# Side-chain swaps in a minibinder against an Oceanospirillales thioesterase

Target thioesterase: MIQLIRYALMIVRCPWRPRRDPFGVTTTTFRVMPWDCDLNLHLTNTRYPMWLDLCRVQSFFEIGMIPLVFKQGWRSVIASQTMSFIREIKPFAKVVVEGRVVYWDRKYVYTEHRFLVDGKLHCKTLARVAMIRGNRVRSFDSLLKAIDVYNDEPEGNYEAMTPSAEVTAKINLLNAKRDAELAH

Starting binder: MSKEEEILRVFERILEEVKKRNNEMAQKIAEYLMMRIMKVFMGEEDEDEVLRLARIVLDLMEQ

A model of the two together, with the target as the first chain:
Amino acid sequence: MIQLIRYALMIVRCPWRPRRDPFGVTTTTFRVMPWDCDLNLHLTNTRYPMWLDLCRVQSFFEIGMIPLVFKQGWRSVIASQTMSFIREIKPFAKVVVEGRVVYWDRKYVYTEHRFLVDGKLHCKTLARVAMIRGNRVRSFDSLLKAIDVYNDEPEGNYEAMTPSAEVTAKINLLNAKRDAELAH
Amino acid sequence: MSKEEEILRVFERILEEVKKRNNEMAQKIAEYLMMRIMKVFMGEEDEDEVLRLARIVLDLMEQ
């Protein structure tokens, strides 16, 4: 009885508690329906970005960002999204999508998503995301501190990450694309 | 009023608030809620949790 009352009071005062670690894994499940498929009876490629948007919104709820969208004008923009289609996904498959932050720098956050069917990897994605407050790009750690403050918690110390080889290659590719555009 | 009817009523009001906005983020949040509501109707999610979430979102939009 007393523990239930304390839990209920926590929920009323802090509806986003317990918040998930922003560097943990978000899991979102989908069932493939016939209208999600192309004429070859596989999940159509245009559906993957739509499902990724839902996965990102779930992550934003889990880390406590959603109130800040409305109260402080936070939003996100996908600057680049790379998709590797490894195995086709059949109708009626249960798809588990695991998402996580794999790197961030002063301007961007990098998120990886893995589409799993029966524990096997079918698609892997890497996105470069800009976090925006109002009309200004803000660093990911400034967002996380804003979430901490909004929830009456001490500002965290969000340490730098080391990019993986894949993240480094994506940054190099995007730099090469930018340099090619400027040369023409 | 059943919990299912209450969820749909709250969601309809959320859709009305989204229509007042030119805000892609609000639209994506509504799409996410629709996914969660469909899972409730398929018996895959807790009605009380999704209703609470929908009410919080509506309150944020109406302020």
């Amino acid at each position: 009885m007393i523990q239930l009352i304390r839990y209920a009071l926590m929920i009323v005062r802090c509806p986003w508690r317990p918040r998930r670690d922003p560097f943990g894994v978000t899991t979102t499940t989908f069932r493939v329906m016939p209208w999600d498929c192309d004429l070859n009876l596989h999940l159509t490629n245009t559906r993957y970005p739509m499902w990724l948007d839902l996965c990102r919104v779930q992550s934003f709820f889990e880390i406590g960002m959603i109130p800040l969208v409305f109260k402080q004008g936070w939003r996100s923009v996908i600057a680049s999204q790379t998709m590797s289609f490894i195995r086709e996904i059949k109708p009626f498959a249960k798809v588990v999508v695991e998402g996580r932050v794999v790197y961030w720098d002063r301007k961007y956050v990098y998120t990886e998503h893995r589409f799993l069917v029966d524990g096997k990897l079918h698609c892997k994605t890497l996105a470069r995301v800009a976090m925006i407050r109002g009309n200004r790009v803000r660093s990911f750690d400034s967002l996380l501190k804003a979430i901490d403050v909004y929830n009456d918690e001490p500002e965290g110390n969000y340490e730098a990450m080391t990019p993986s080889a894949e993240v480094t290659a994506k940054i190099n590719l995007l730099n090469a694309k930018r340099d090619a555009e400027l040369a023409h | 009023m059943s919990k299912e009817e209450e969820i749909l009523r709250v969601f309809e009001r959320i859709l009305e608030e989204v229509k007042k906005r030119n805000n892609e983020m609000a639209q994506k949040i509504a799409e996410y809620l629709m996914m969660r509501i469909m899972k409730v109707f398929m018996g895959e999610e807790d009605e009380d949790e999704v209703l609470r979430l929908a009410r919080i979102v509506l309150d944020l939009m109406e302020q």

The site was largely helical and hydrophobic, built around target L54, V57, F60, F61, I66 and F70, with polar D53, Q58 and K71 alongside. The 63-residue binder met it with its second and third helices.

All structures and binding effects here are computed estimates that experiments would have to confirm. Each mutant was built on, and compared with, the reference: the best design up to that point. Swaps always name binder residues.

## 1. I29→R + E31→K + Y32→Q

Binder I29 lay against target F61, I66 and F70, E31 grazed target L54, and Y32 covered target L54, V57, Q58 and F61. The predicted verdict was strongly detrimental. No reliable pose emerged, probably because charged and polar groups suited this greasy surface poorly.

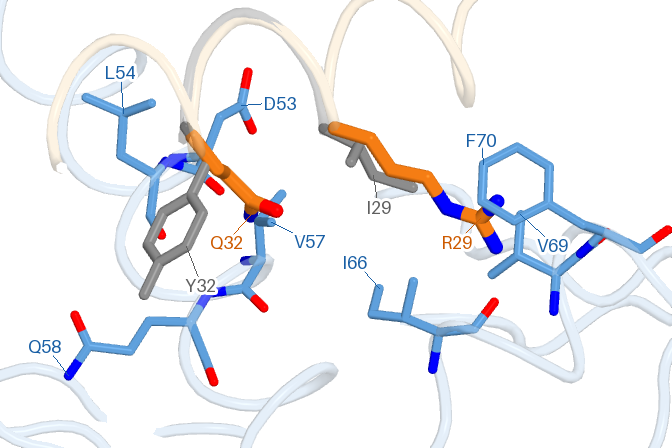
I29→R and Y32→Q overlaid on the reference pose near target L54, V57, I66 and F70, with old side chains gray, new ones orange and target residues blue. Each close-up shows one of several predicted models, with close polar atoms joined by dashes; some don't hold up in repeat predictions, and the text doesn't count them.

## 2. K39→Q + V57→L + Q63→E

Binder K39 hydrogen-bonded to the target's T29 backbone, V57 touched target F61, and Q63 hydrogen-bonded to target K71. These swaps left a weaker predicted binder. Q39 kept its bond, E63 formed a salt bridge with target K71, and L57 traded target F61 for W16 and F70. Binder M35 lost target T28, but the contacts offered no clear explanation.

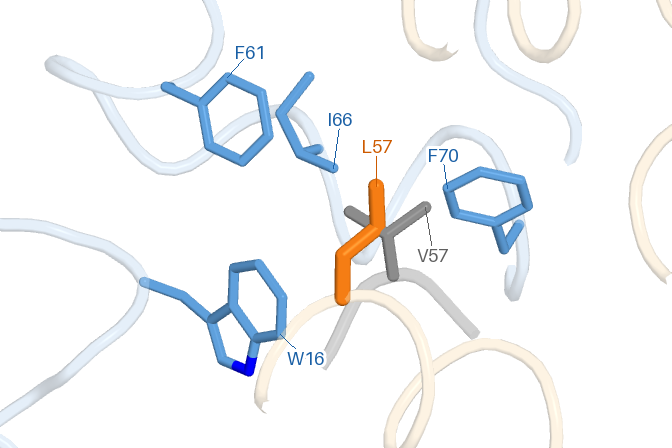
V57→L beside target W16, F61, I66 and F70.

## 3. Y32→V + L53→V

Binder Y32 and L53 both rested on target F61. For this mutant, expected binding was far weaker than the reference's. It could not be placed confidently, suggesting that short valines, although hydrophobic, left too much space unfilled.

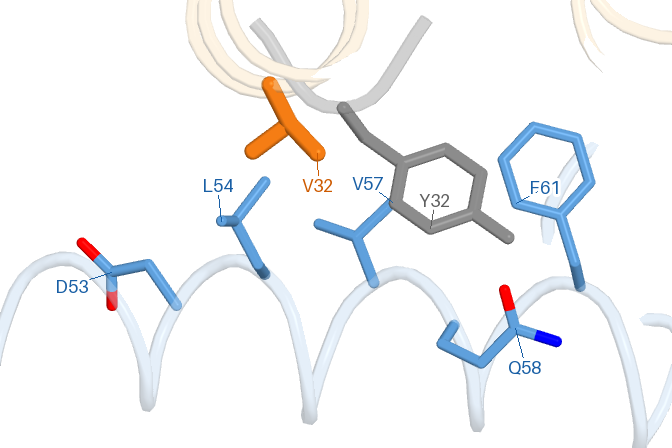
Y32→V facing target L54, V57, Q58 and F61.

## 4. Y32→W + L60→Y

Binder Y32 spanned target L54, V57, Q58 and F61, while L60 met target P67 and F70. Modelled binding was weaker than the reference's. Both new rings kept those partners and added hydrogen bonds, W32 to target Q58 and Y60 through backbone to target K71. However, binder I29 and V57 lost target F61, so the extra bulk may have displaced its neighbours.

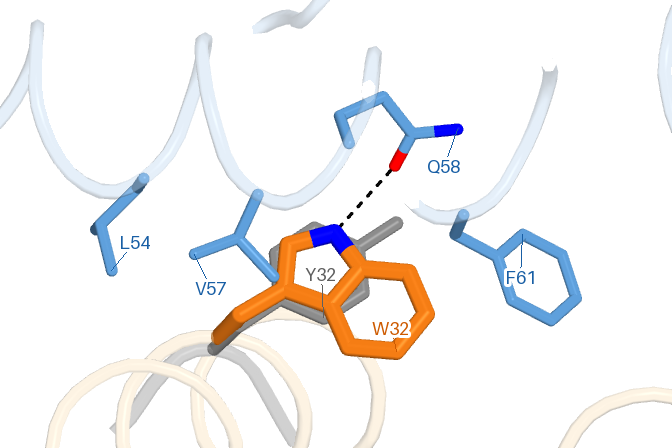
Y32→W against target L54, V57, Q58 and F61.

## 5. K39→Q + E45→A + Q63→N

Binder K39 bonded to the target's T29 backbone, loop residue E45 had no lasting contact, and Q63 bonded to target K71. Computationally, the mutant bound better and became the reference. Q39 preserved its bond, and N63 made a backbone hydrogen bond with target K71. Elsewhere, binder Y32 gained a hydrogen bond to target Q58, E44 a salt bridge to target R31, and L60 contact with target I66. Better overall seating may explain the gain.

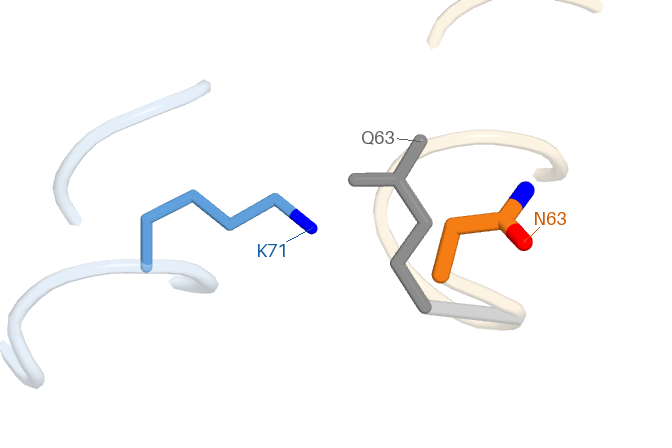
Q63→N next to target K71.

## 6. D46→Y + M61→W

Binder D46 sat in a loop without a steady partner, and M61 leaned on target F70. The pair was predicted to be highly detrimental. No dependable pose remained to show why, though either large ring might have been hard to accommodate.

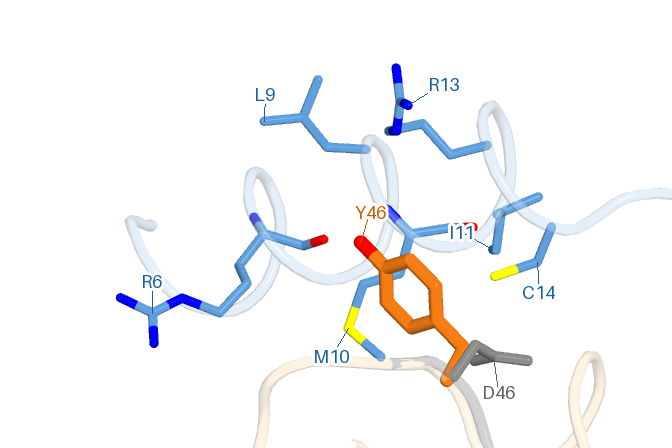
D46→Y overlaid on the reference pose near target R6, M10, R13 and C14.

## 7. E31→F + Y32→Q + D46→W

Binder E31 skimmed target L54, Y32 both packed and hydrogen-bonded at target Q58, and D46 had no regular contact. The swaps gave a much weaker predicted binder, with no trustworthy pose. Aromatic rings added elsewhere apparently could not replace the one at position 32.

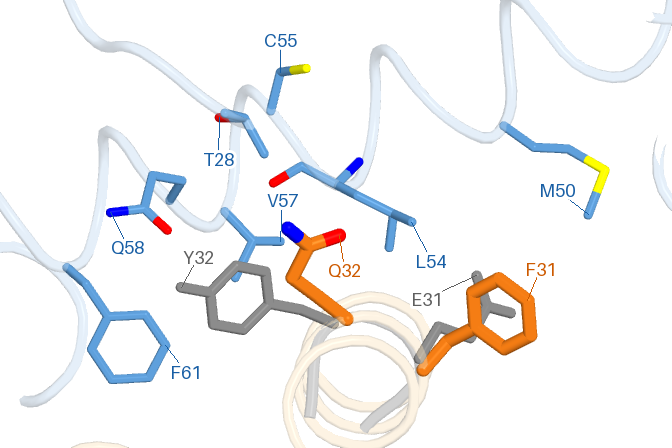
Y32→Q and E31→F overlaid on the reference pose near target L54, V57, Q58 and F61.

## 8. K28→R + Y32→R + E49→A

Binder K28 formed a salt bridge with target D53, Y32 covered the neighbouring hydrophobic patch, and E49 lacked a stable partner. Binding was expected to fall far below the reference's. The pose was again uncertain. Arginine could in principle pair with target D53, but at position 32 it probably buried a charge unfavourably.

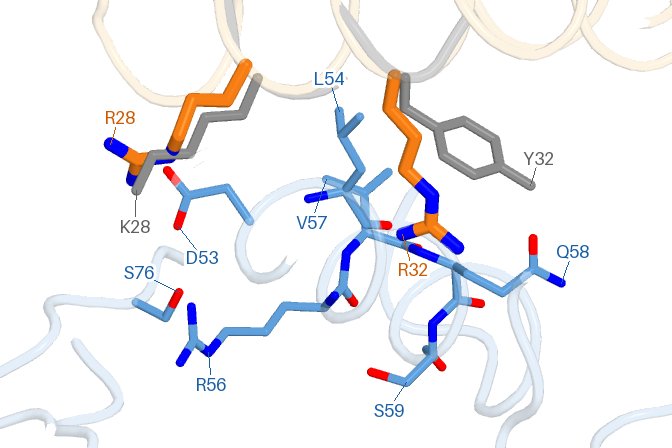
Y32→R and K28→R overlaid on the reference pose near target D53, L54, V57 and Q58.

## 9. K28→I + M42→R

Binder K28 paired with target D53, and M42 brushed target M33. This mutant's modelled binding was stronger, making it the reference. I28 gave up the salt bridge but packed against target D53 and V57, and binder I29 also reached target V57. R42 only grazed target R31. Snug packing plausibly outweighed an ion pair, although the two swaps were never separated.

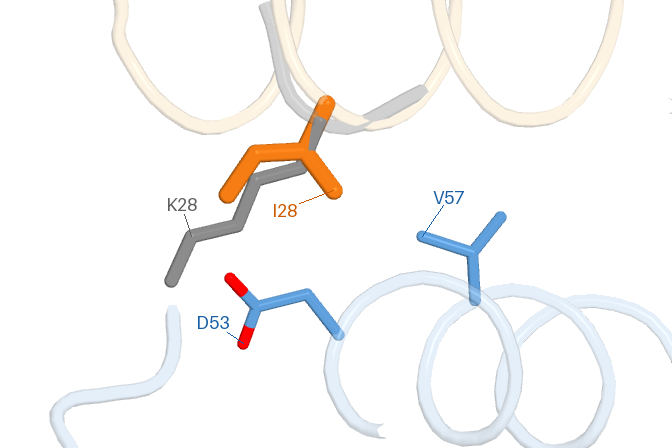
K28→I beside target D53 and V57.

## 10. I28→Q + I29→V + L60→M

Binder I28 touched target D53 and V57, I29 touched target V57, F61, I66 and F70, and L60 touched target I66, P67, F70 and K71. Computationally, the mutant compared very unfavourably. The pose shifted: Q28 made only glancing contact, V29 kept just target F61, and M60 just target P67 and F70. Thinner hydrophobic coverage was the likely cause.

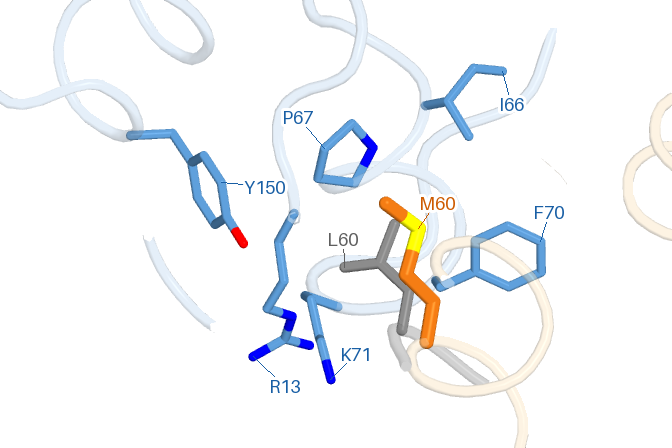
L60→M near target I66, P67, F70 and K71.

## 11. I28→Y + R52→L

Binder I28 sat against target D53 and V57, and R52 against target P15. The computed verdict was strongly detrimental. L52 found target Y7 and I11, but Y28 and binder I29 both lost target V57, and binder L60 lost target I66. A long ring may have fitted position 28 less well than compact isoleucine.

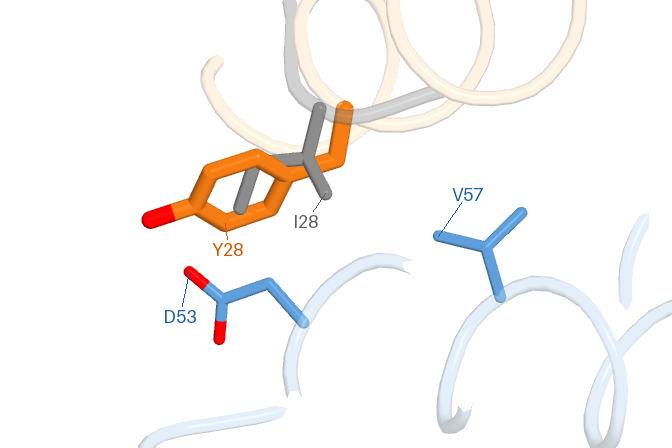
I28→Y beside target D53 and V57.

## 12. E31→A + L53→M + I56→Y

Binder E31 grazed target L54, L53 met target F61, and I56 had no persistent contact. These swaps produced a stronger predicted binder, which became the reference. A31 stayed marginal, M53 added target P15 and W16, and Y56 spread over target R13, C14, P15, F61 and P67. The longer side chains probably helped by extending the interface across the target's C14–W16 loop.

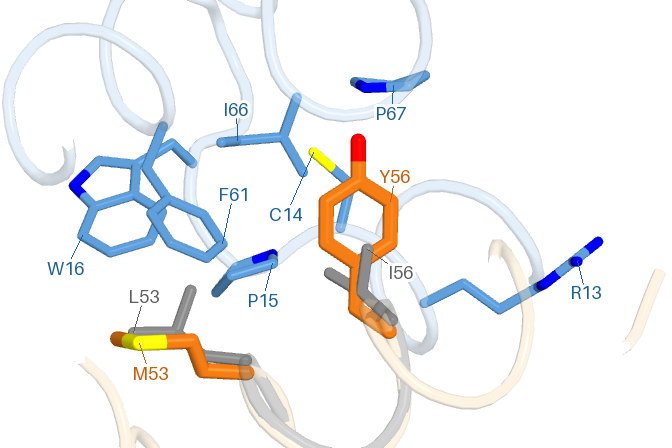
I56→Y and L53→M against target R13, C14, P15, W16, F61 and P67.

## 13. M35→Q + Y56→S + D59→N

Binder M35 rested on target F30 and L54, Y56 reached from target R13 to P67, and D59 had no steady partner. Expected binding was much weaker than the reference's. Q35 kept its partners and N59 gained none, but S56 retained only target P15, which binder M53 lost. The missing ring seemed the main cost, though polar Q35 may have contributed.

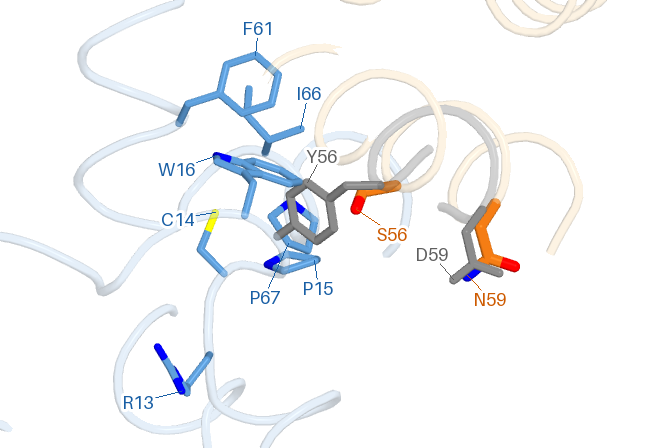
Y56→S and D59→N near target R13, P15, F61 and P67.

## 14. R36→K + R52→Q

Binder R36 and R52 only brushed target W16 and R13, respectively. Modelled binding was on par with the reference's, so the reference stayed. K36 made no lasting contact, and Q52 picked up target P15 as binder M53 lost it. Both positions appeared peripheral enough to accept these polar replacements.

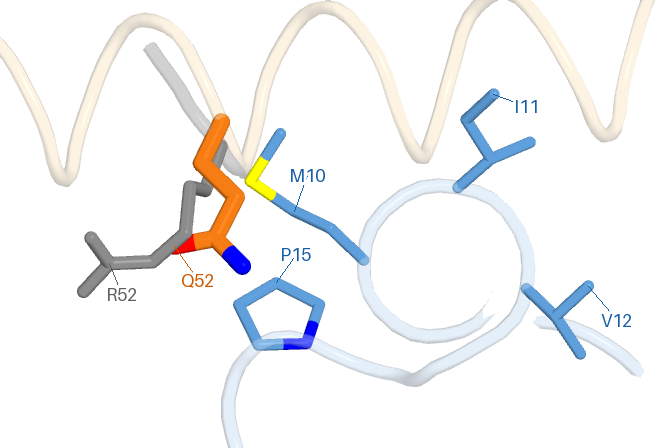
R52→Q near target M10, I11, V12 and P15.

## 15. R36→Y + D59→S + L60→M

Binder R36 skimmed target W16, D59 had no regular contact, and L60 packed against target I66, P67 and F70, with a backbone hydrogen bond to target K71. Computationally, the mutant bound far less well. Y36 hydrogen-bonded to target Q58 and S59 grazed target K71, but M60 lost target I66 and the backbone bond, as in mutant 10. Binder M35, M53 and Y56 also shed contacts, suggesting a looser fit overall.

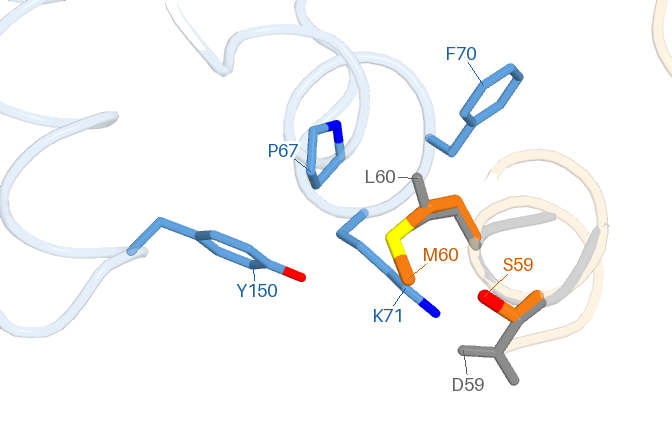
L60→M and D59→S near target P67, F70, K71 and Y150, with the old binder overlaid on the new pose.

## What this target wants

Mutant 12 was the best design, with a confidently modelled interface and far better predicted binding than the start. It carried K28→I + E31→A + K39→Q + M42→R + E45→A + L53→M + I56→Y + Q63→N.

Final binder: MSKEEEILRVFERILEEVKKRNNEMAQIIAAYLMMRIMQVFRGEADEDEVLRMARYVLDLMEN

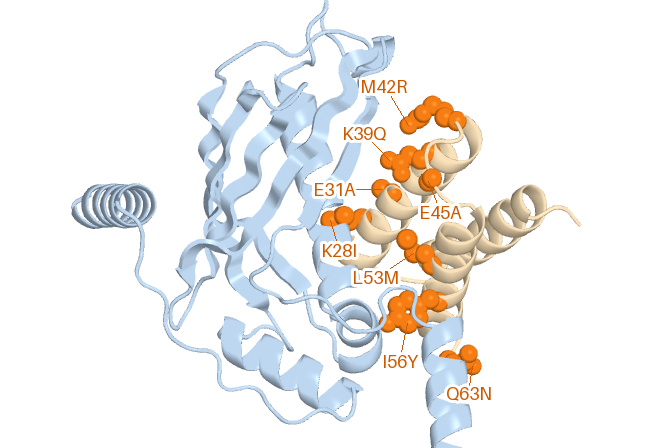
The final complex, with the target pale blue, the binder pale orange and side chains that differ from the start as orange spheres.

Since swaps always came in groups, individual preferences remain inferences. The predictions favor continuous hydrophobic cover over target L54, V57, F61, I66 and F70. On the binder's second helix, that means isoleucines at 28 and 29 and tyrosine at 32, which both packs and hydrogen-bonds to target Q58, flanked by M25 and M35. On the third helix, it means M53 and Y56 reaching target P15, with V57, L60 and M61 around target F70. At the rim, binder Q39, E44 and N63 supply polar links to target T29, R31 and K71.

The predictions argue against shrinking positions 29, 32 or 56 or putting charge at 29 or 32. Extra bulk at 28, 32, 60 or 61, and methionine at 60, also appeared only in losing mutants. New hydrogen bonds were not predicted to compensate when the central packing loosened.